Q: The target is the Fe-S metabolism associated domain-containing protein from Tropheryma whipplei: MTSALEKIRDDFIAIPEGERLNLLLYFSDSLPPLPDHASSLVNREVPECQSPLSFLLEVKENRVYIWAYAPKEAPTTRGFASIVVQGIYGETVENALGVPSDFPLTLGLTRLVSPLRLRGMSAFIARVKAML

The starting nanobody, numbered sequentially, is: QVQLVESGGGLVQPRGSLRLSCAASGFKFIITSMSWYRQAPGKEREMVSTISRILGTTNYSDSVKGRFTISRDNAKNTVYLHMNSLKPEDTAVYYCNAETYRESPWGQGTQVTVSS

The two are predicted to dock like this:
Amino acid sequence: MTSALEKIRDDFIAIPEGERLNLLLYFSDSLPPLPDHASSLVNREVPECQSPLSFLLEVKENRVYIWAYAPKEAPTTRGFASIVVQGIYGETVENALGVPSDFPLTLGLTRLVSPLRLRGMSAFIARVKAML
Amino acid sequence: QVQLVESGGGLVQPRGSLRLSCAASGFKFIITSMSWYRQAPGKEREMVSTISRILGTTNYSDSVKGRFTISRDNAKNTVYLHMNSLKPEDTAVYYCNAETYRESPWGQGTQVTVSS
Repeated sequence: MTSALEKIRDDFIAIPEGERLNLLLYFSDSLPPLPDHASSLVNREVPECQSPLSFLLEVKENRVYIWAYAPKEAPTTRGFASIVVQGIYGETVENALGVPSDFPLTLGLTRLVSPLRLRGMSAFIARVKAML
Repeated sequence: QVQLVESGGGLVQPRGSLRLSCAASGFKFIITSMSWYRQAPGKEREMVSTISRILGTTNYSDSVKGRFTISRDNAKNTVYLHMNSLKPEDTAVYYCNAETYRESPWGQGTQVTVSS
């Protein structure tokens, strides 16, 4: 588990359920840009997601660096991608592997986001961990 | 990269007022907690005030409570420290600190000098 993901989960749980989609949209707007060296990295797709989602990943000195792309027309997917990227970026391989693949279920969004989308985000995390 | 730039320091007389600013870039400001710290010569850096991400909850050290006010302008990605009733013991370099989900960068500091 990563300290960043714990903080993100705590922020979602601390606010009223009716505000959680707004927080997800703030994450959507905060998705970090792809790196300058994106063309030197292998683009990997997450086909389990209903909306387009792809990511780039590299490991340097036992630390994970990750970036993602999701279109602005898919703000829920983009928001979850932002959470995963910001939660794992710069973390050790051990801490990243410690992230439960069902982490998206812990954000208190099960009444607000379809089970299919949540499973897609769990698959994204599983694919990230498989590369470590 | 996250960058923080403080400004607004200077020389001020006791019981005077001053406003510090900290401009932030490279992150989404609303999901970042912001703080002011200060360090006087020969002393350790100490917390002055904080304003939390999302809810905007403010906290103050006992030494500044009632005299200083922290605020944030999310549209300008800027946090302010409004300092009133300044005392010589408030003399220090004031540092802006941001707490994102992954890192806690510092600004370079701005000098505040309170002298008679």

A: All structures and binding effects here are computed predictions, not experimental measurements.

Q: The binder's Arg53, in CDR2, packs against and forms a salt bridge with the target's Asp11. With isoleucine in its place, would the complex be more or less stable?

A: Much more stable, as predicted, so this becomes the reference, the design to beat. The binder shifts: Ile53 meets target Tyr26, Phe29 reaches target Gln86 and Tyr89, and Ile30 gains target Phe27. The added packing may outweigh the lost salt bridge.

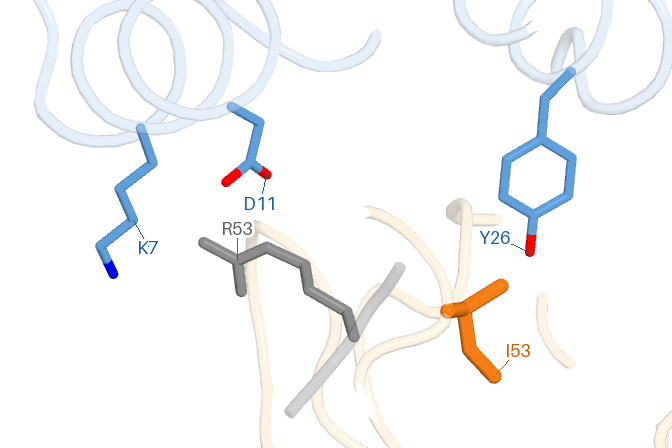
Isoleucine in place of Arg53 near target Lys7, Asp11 and Tyr26, with the old side chain gray, the new orange and target residues blue. The close-ups each come from a single predicted structure, whose polar contacts are dashed; the text goes by what most predictions agree on, which may be fewer bonds.

Q: Ile30, in CDR1, rests against target Tyr26, Phe27, Ser30 and Gln86. Does phenylalanine in its place sacrifice binding strength?

A: Yes, predicted strength falls sharply. Phe30 gains target Leu23 but stops packing against Ser30 and Gln86. The binder's Ile31 and Ile54 also lose contacts with Tyr26, suggesting that the ring displaces its neighbors.

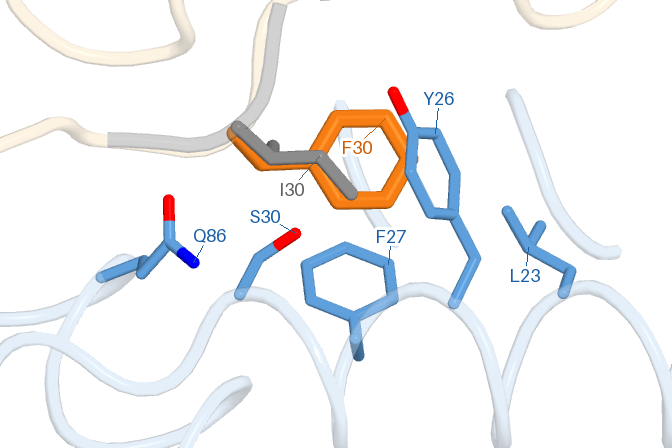
Phenylalanine in place of Ile30, with target Leu23, Tyr26, Phe27 and Gln86.

Q: Take phenylalanine in place of Ile30 together with serine in place of Thr32, which grazes target Asp11. Would that variant bind weaker or stronger than the reference?

A: Far weaker, the prediction says. Ser32 makes no lasting contact, and the same contacts with target Tyr26 disappear, pointing again to the ring.

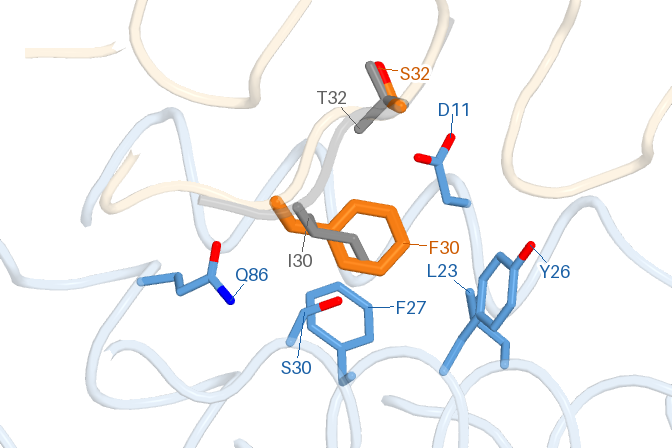
Phenylalanine and serine in place of Ile30 and Thr32, with target Asp11, Tyr26 and Phe27.

Q: The binder's Lys28 hydrogen-bonds to target Tyr89, and Ile31's backbone to target Tyr26. With threonine in place of Lys28 and leucine in place of Ile31, is the complex more or less stable?

A: Much less stable in the model, so the reference stays. Leu31 packs against target Tyr26 and Phe27, while Thr28 only brushes target Ser30. Losing both hydrogen bonds may be costly in this pose.

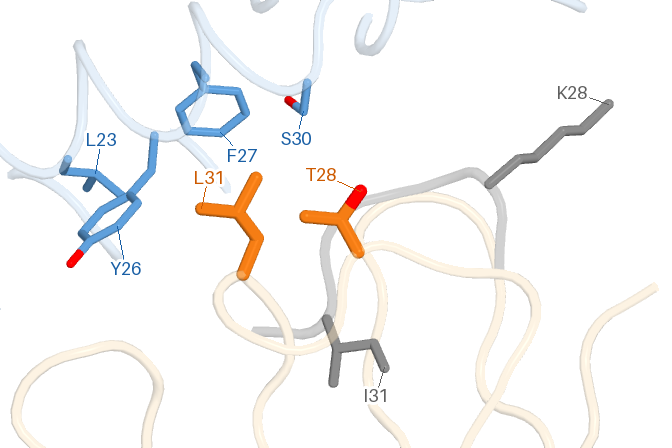
Threonine and leucine in place of Lys28 and Ile31 near target Tyr26, Phe27 and Ser30, with the old binder overlaid on the new pose.

Q: Next come leucine in place of Ile31, arginine in place of Ile53, and isoleucine in place of Arg102. The first two positions touch target Tyr26. Arg102, in CDR3, touches target Ala4, hydrogen-bonds to Tyr89's backbone and forms a salt bridge with Glu91. Is strength sacrificed?

A: No, predicted strength improves, making this the reference. The pose shifts again. Leu31 lies against target Tyr26 and Phe27, Ile102 against target Gln86 and Tyr89, and Arg53 regains target Asp11. Lys28 pairs with target Asp29, though Phe29 loses its contacts. Hydrophobic packing flanked by charge pairs may explain the gain, but no single swap can take credit.

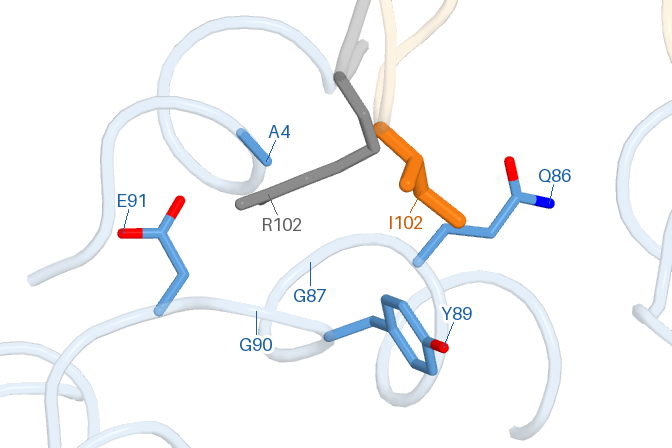
Isoleucine in place of Arg102, with target Ala4, Gln86, Tyr89 and Glu91.

Q: The binder's Tyr101 packs against target Lys7, Ile8 and Phe27 and hydrogen-bonds to Asp11. Would phenylalanine there, with arginine in place of Leu31 and lysine in place of Arg53, bind weaker or stronger?

A: Far weaker, by prediction. No reliable binding arrangement emerges, so contacts cannot tell us which swap matters.

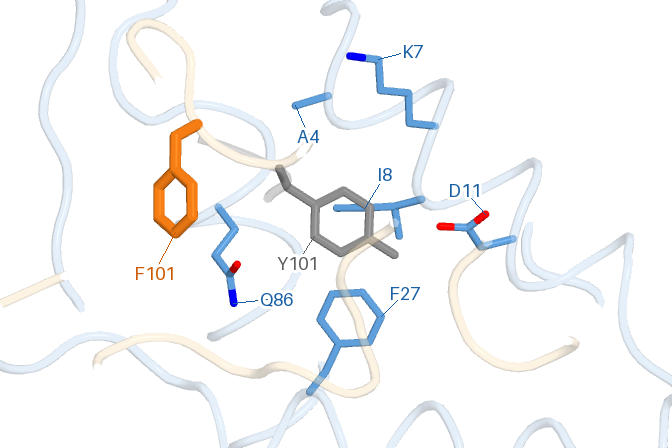
Phenylalanine in place of Tyr101, overlaid on the earlier pose near target Lys7, Ile8, Asp11 and Phe27.

Q: With only phenylalanine in place of Tyr101, the hydrogen-bond partner of target Asp11, is the complex more or less stable?

A: The computed complex is much less stable, and the binder's placement is uncertain. Only a hydroxyl is removed, which suggests that its bond to Asp11 helps anchor the binder.

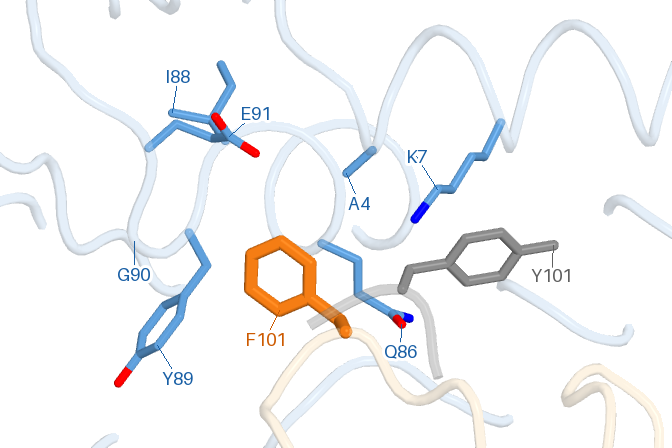
Phenylalanine in place of Tyr101, overlaid on the earlier pose near target Ala4, Lys7, Gln86 and Tyr89.

Q: What about valine in place of Leu31, which touches target Tyr26 and Phe27, plus glutamine in place of Tyr101? Does that sacrifice strength?

A: Yes, the expected loss is large, with no dependable pose. Glutamine can hydrogen-bond but lacks the ring, and valine is shorter than leucine; either could contribute.

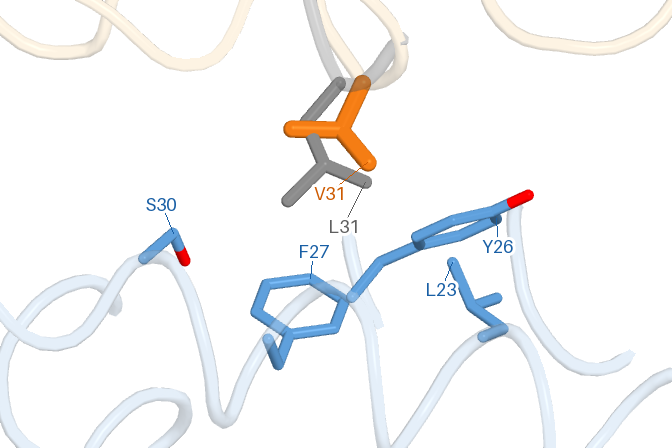
Valine in place of Leu31, overlaid on the earlier pose near target Leu23, Tyr26 and Phe27.

Q: In this reference, Ile30 packs only against target Tyr26. Would lysine in its place bind weaker or stronger?

A: Much weaker, according to the model. Lys30 still touches Tyr26, but the binder's Arg53 stops packing against target Asp11. A flexible, charged chain may suit this aromatic surface poorly, though the contacts explain little.

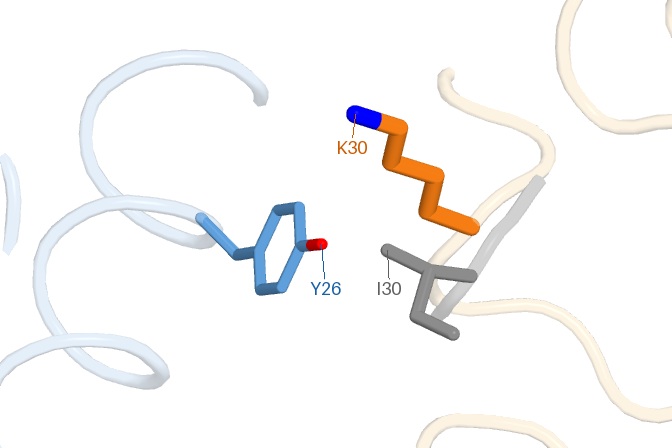
Lysine in place of Ile30, beside target Tyr26.

Q: The binder's Glu99 forms a salt bridge with target Lys7. With glycine in its place, is the complex more or less stable?

A: Predicted stability drops steeply. The bridge is gone, and the binder's Leu55 leaves target Ile15. Glycine may also loosen CDR3, which carries Tyr101.

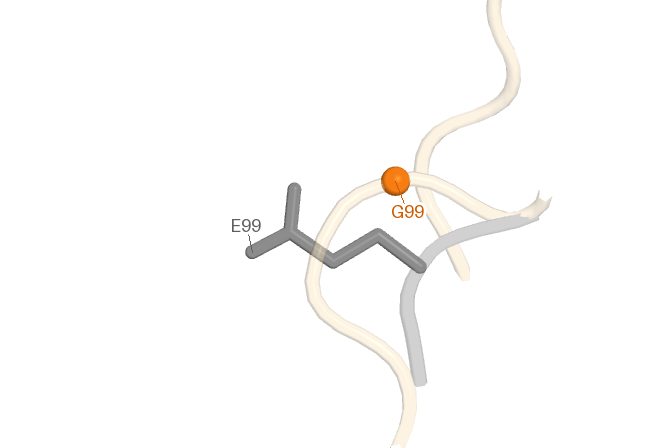
Glycine in place of Glu99, with the old binder overlaid on the new pose and no target residue near enough to draw.

Q: Consider leucine in place of Glu99, phenylalanine in place of Tyr101 and leucine in place of Ile102. These positions contact target Lys7, Asp11 and Tyr89, respectively. Is strength sacrificed?

A: Yes, heavily in the prediction, and the binder finds no convincing position. Two polar links vanish together, which is probably enough, so Leu102 cannot be judged separately.

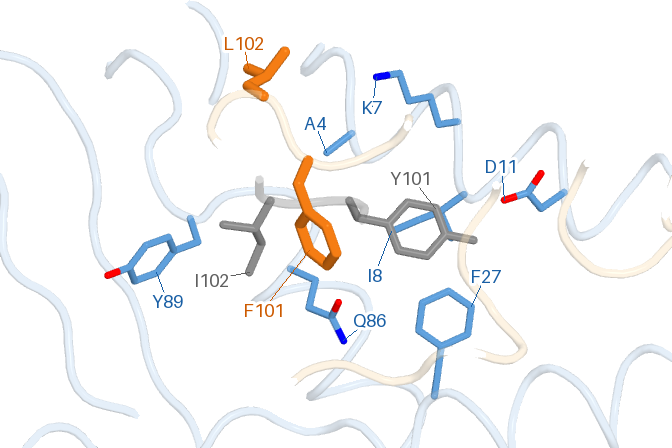
Phenylalanine and leucine in place of Tyr101 and Ile102, overlaid on the earlier pose near target Asp11, Phe27 and Tyr89.

Q: Lys28 now touches target Tyr26 and Ser30 and pairs with Asp29, while the binder's Ser52 has no consistent contact. Would threonine in place of each bind weaker or stronger?

A: Stronger, the model predicts, and this becomes the reference. Thr28 packs against target Ser30, and Thr52 makes no steady contact. The contacts don't explain the gain, but the Asp29 bridge appears dispensable. Thr28 and Leu31 fared badly together earlier, so their value seems to depend on the surrounding residues and pose.

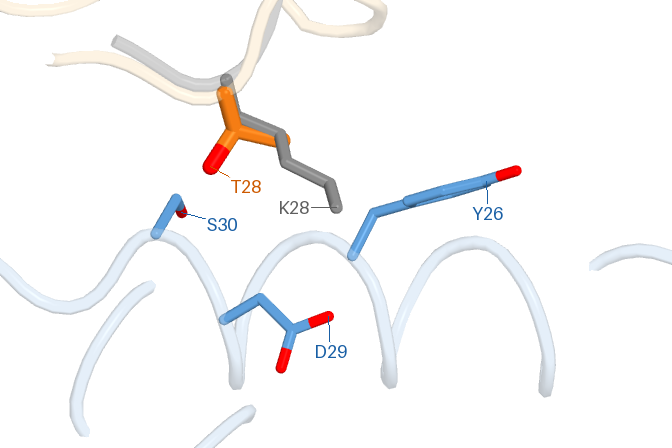
Threonine in place of Lys28, with target Tyr26, Asp29 and Ser30.

Q: Arg53 and Tyr101 both hold target Asp11, and Tyr101 now also touches target Gln86. With lysine in place of Arg53 and alanine in place of Tyr101, is the complex more or less stable?

A: Far less stable, as modelled, with no trustworthy pose. Lysine keeps the charge, but alanine discards both ring and hydroxyl, which could alone account for the loss.

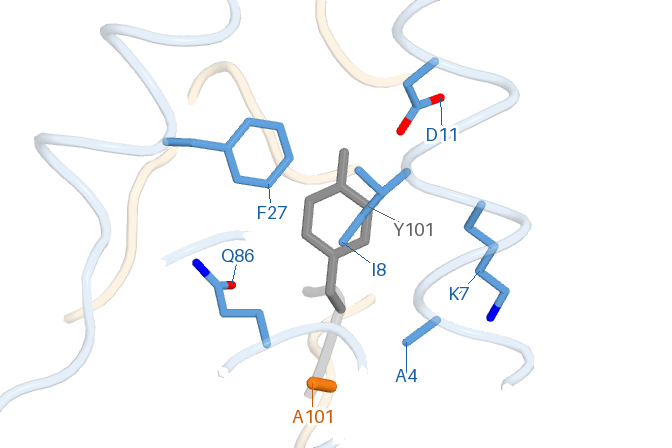
Alanine in place of Tyr101, overlaid on the earlier pose near target Lys7, Ile8, Asp11 and Phe27.

Q: Leu31 touches target Tyr26 and Phe27, Ile54 touches target Asp11 and Leu23, and Tyr101 bonds to Asp11. Do glutamine, leucine and tryptophan in their respective places sacrifice strength?

A: Yes, computed strength falls greatly, and the pose is unresolved. Tryptophan is bulkier and lacks tyrosine's hydroxyl, while glutamine puts a polar group beside aromatic rings. The three effects cannot be separated.

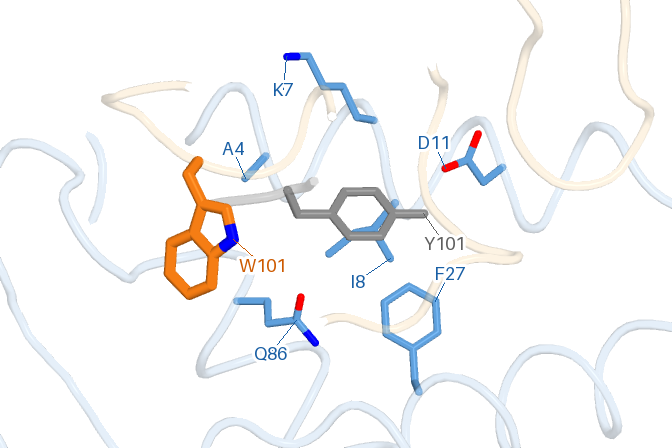
Tryptophan in place of Tyr101, overlaid on the earlier pose near target Ile8, Asp11, Phe27 and Gln86.

Q: Would threonine in place of Arg53, the salt-bridge partner of target Asp11, bind weaker or stronger than the reference?

A: Much weaker, by prediction, with no clear placement. Threonine is short and uncharged, so this pose probably depends on the bridge. Isoleucine helped here earlier, but in a different sequence and with a shifted pose.

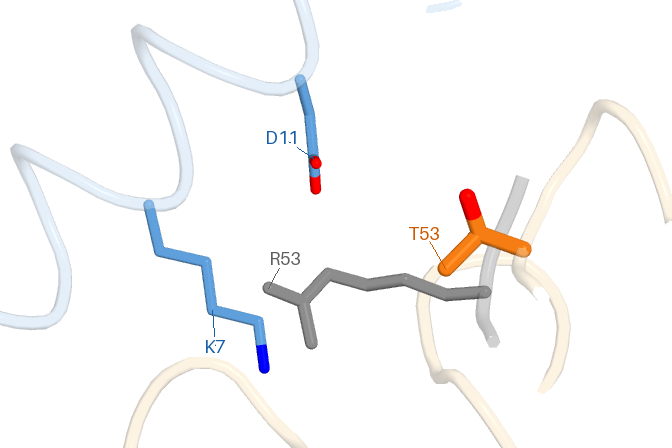
Threonine in place of Arg53, with target Lys7 and Asp11.

Q: Which design comes out best overall?

A: The one with threonine in place of Lys28 and Ser52, leucine in place of Ile31 and isoleucine in place of Arg102. It is predicted to bind far better than the start, with a confidently modelled interface: QVQLVESGGGLVQPRGSLRLSCAASGFTFILTSMSWYRQAPGKEREMVSTITRILGTTNYSDSVKGRFTISRDNAKNTVYLHMNSLKPEDTAVYYCNAETYIESPWGQGTQVTVSS

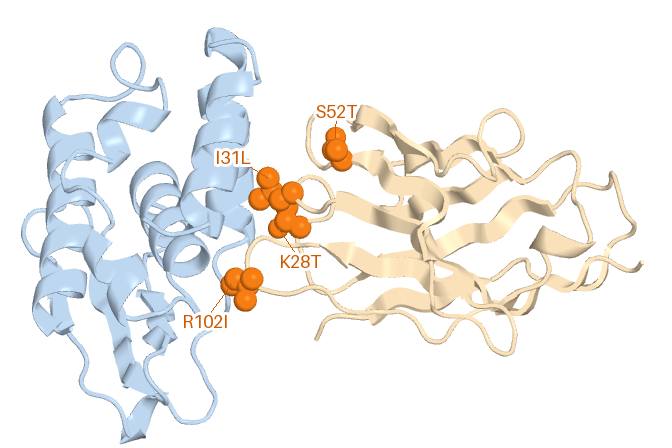
The final complex, with the target pale blue, the binder pale orange and side chains differing from the start as orange spheres.

Q: What does this target want from a binder?

A: The predictions favor polar anchors beside close hydrophobic packing. Target Asp11 takes a salt bridge from Arg53 and a hydrogen bond from Tyr101, whose ring packs against target Lys7, Ile8, Phe27 and Gln86. Glu99 supplies a negative charge for Lys7.

Around these anchors, the favored design uses aliphatic side chains: Ile30 and Leu31 at the target's Tyr26 and Phe27 patch, Ile54 at Leu23, Leu55 at Ile15, and Ile102 at Gln86 and Tyr89. A small threonine suffices at binder position 28.

In this pose, the predictions argue against losing Tyr101's hydroxyl or the charges at binder positions 53 and 99. Lysine at position 30 is also disfavored, as phenylalanine is in the earlier pose. Whenever the pose shifts, a swap needs judging afresh.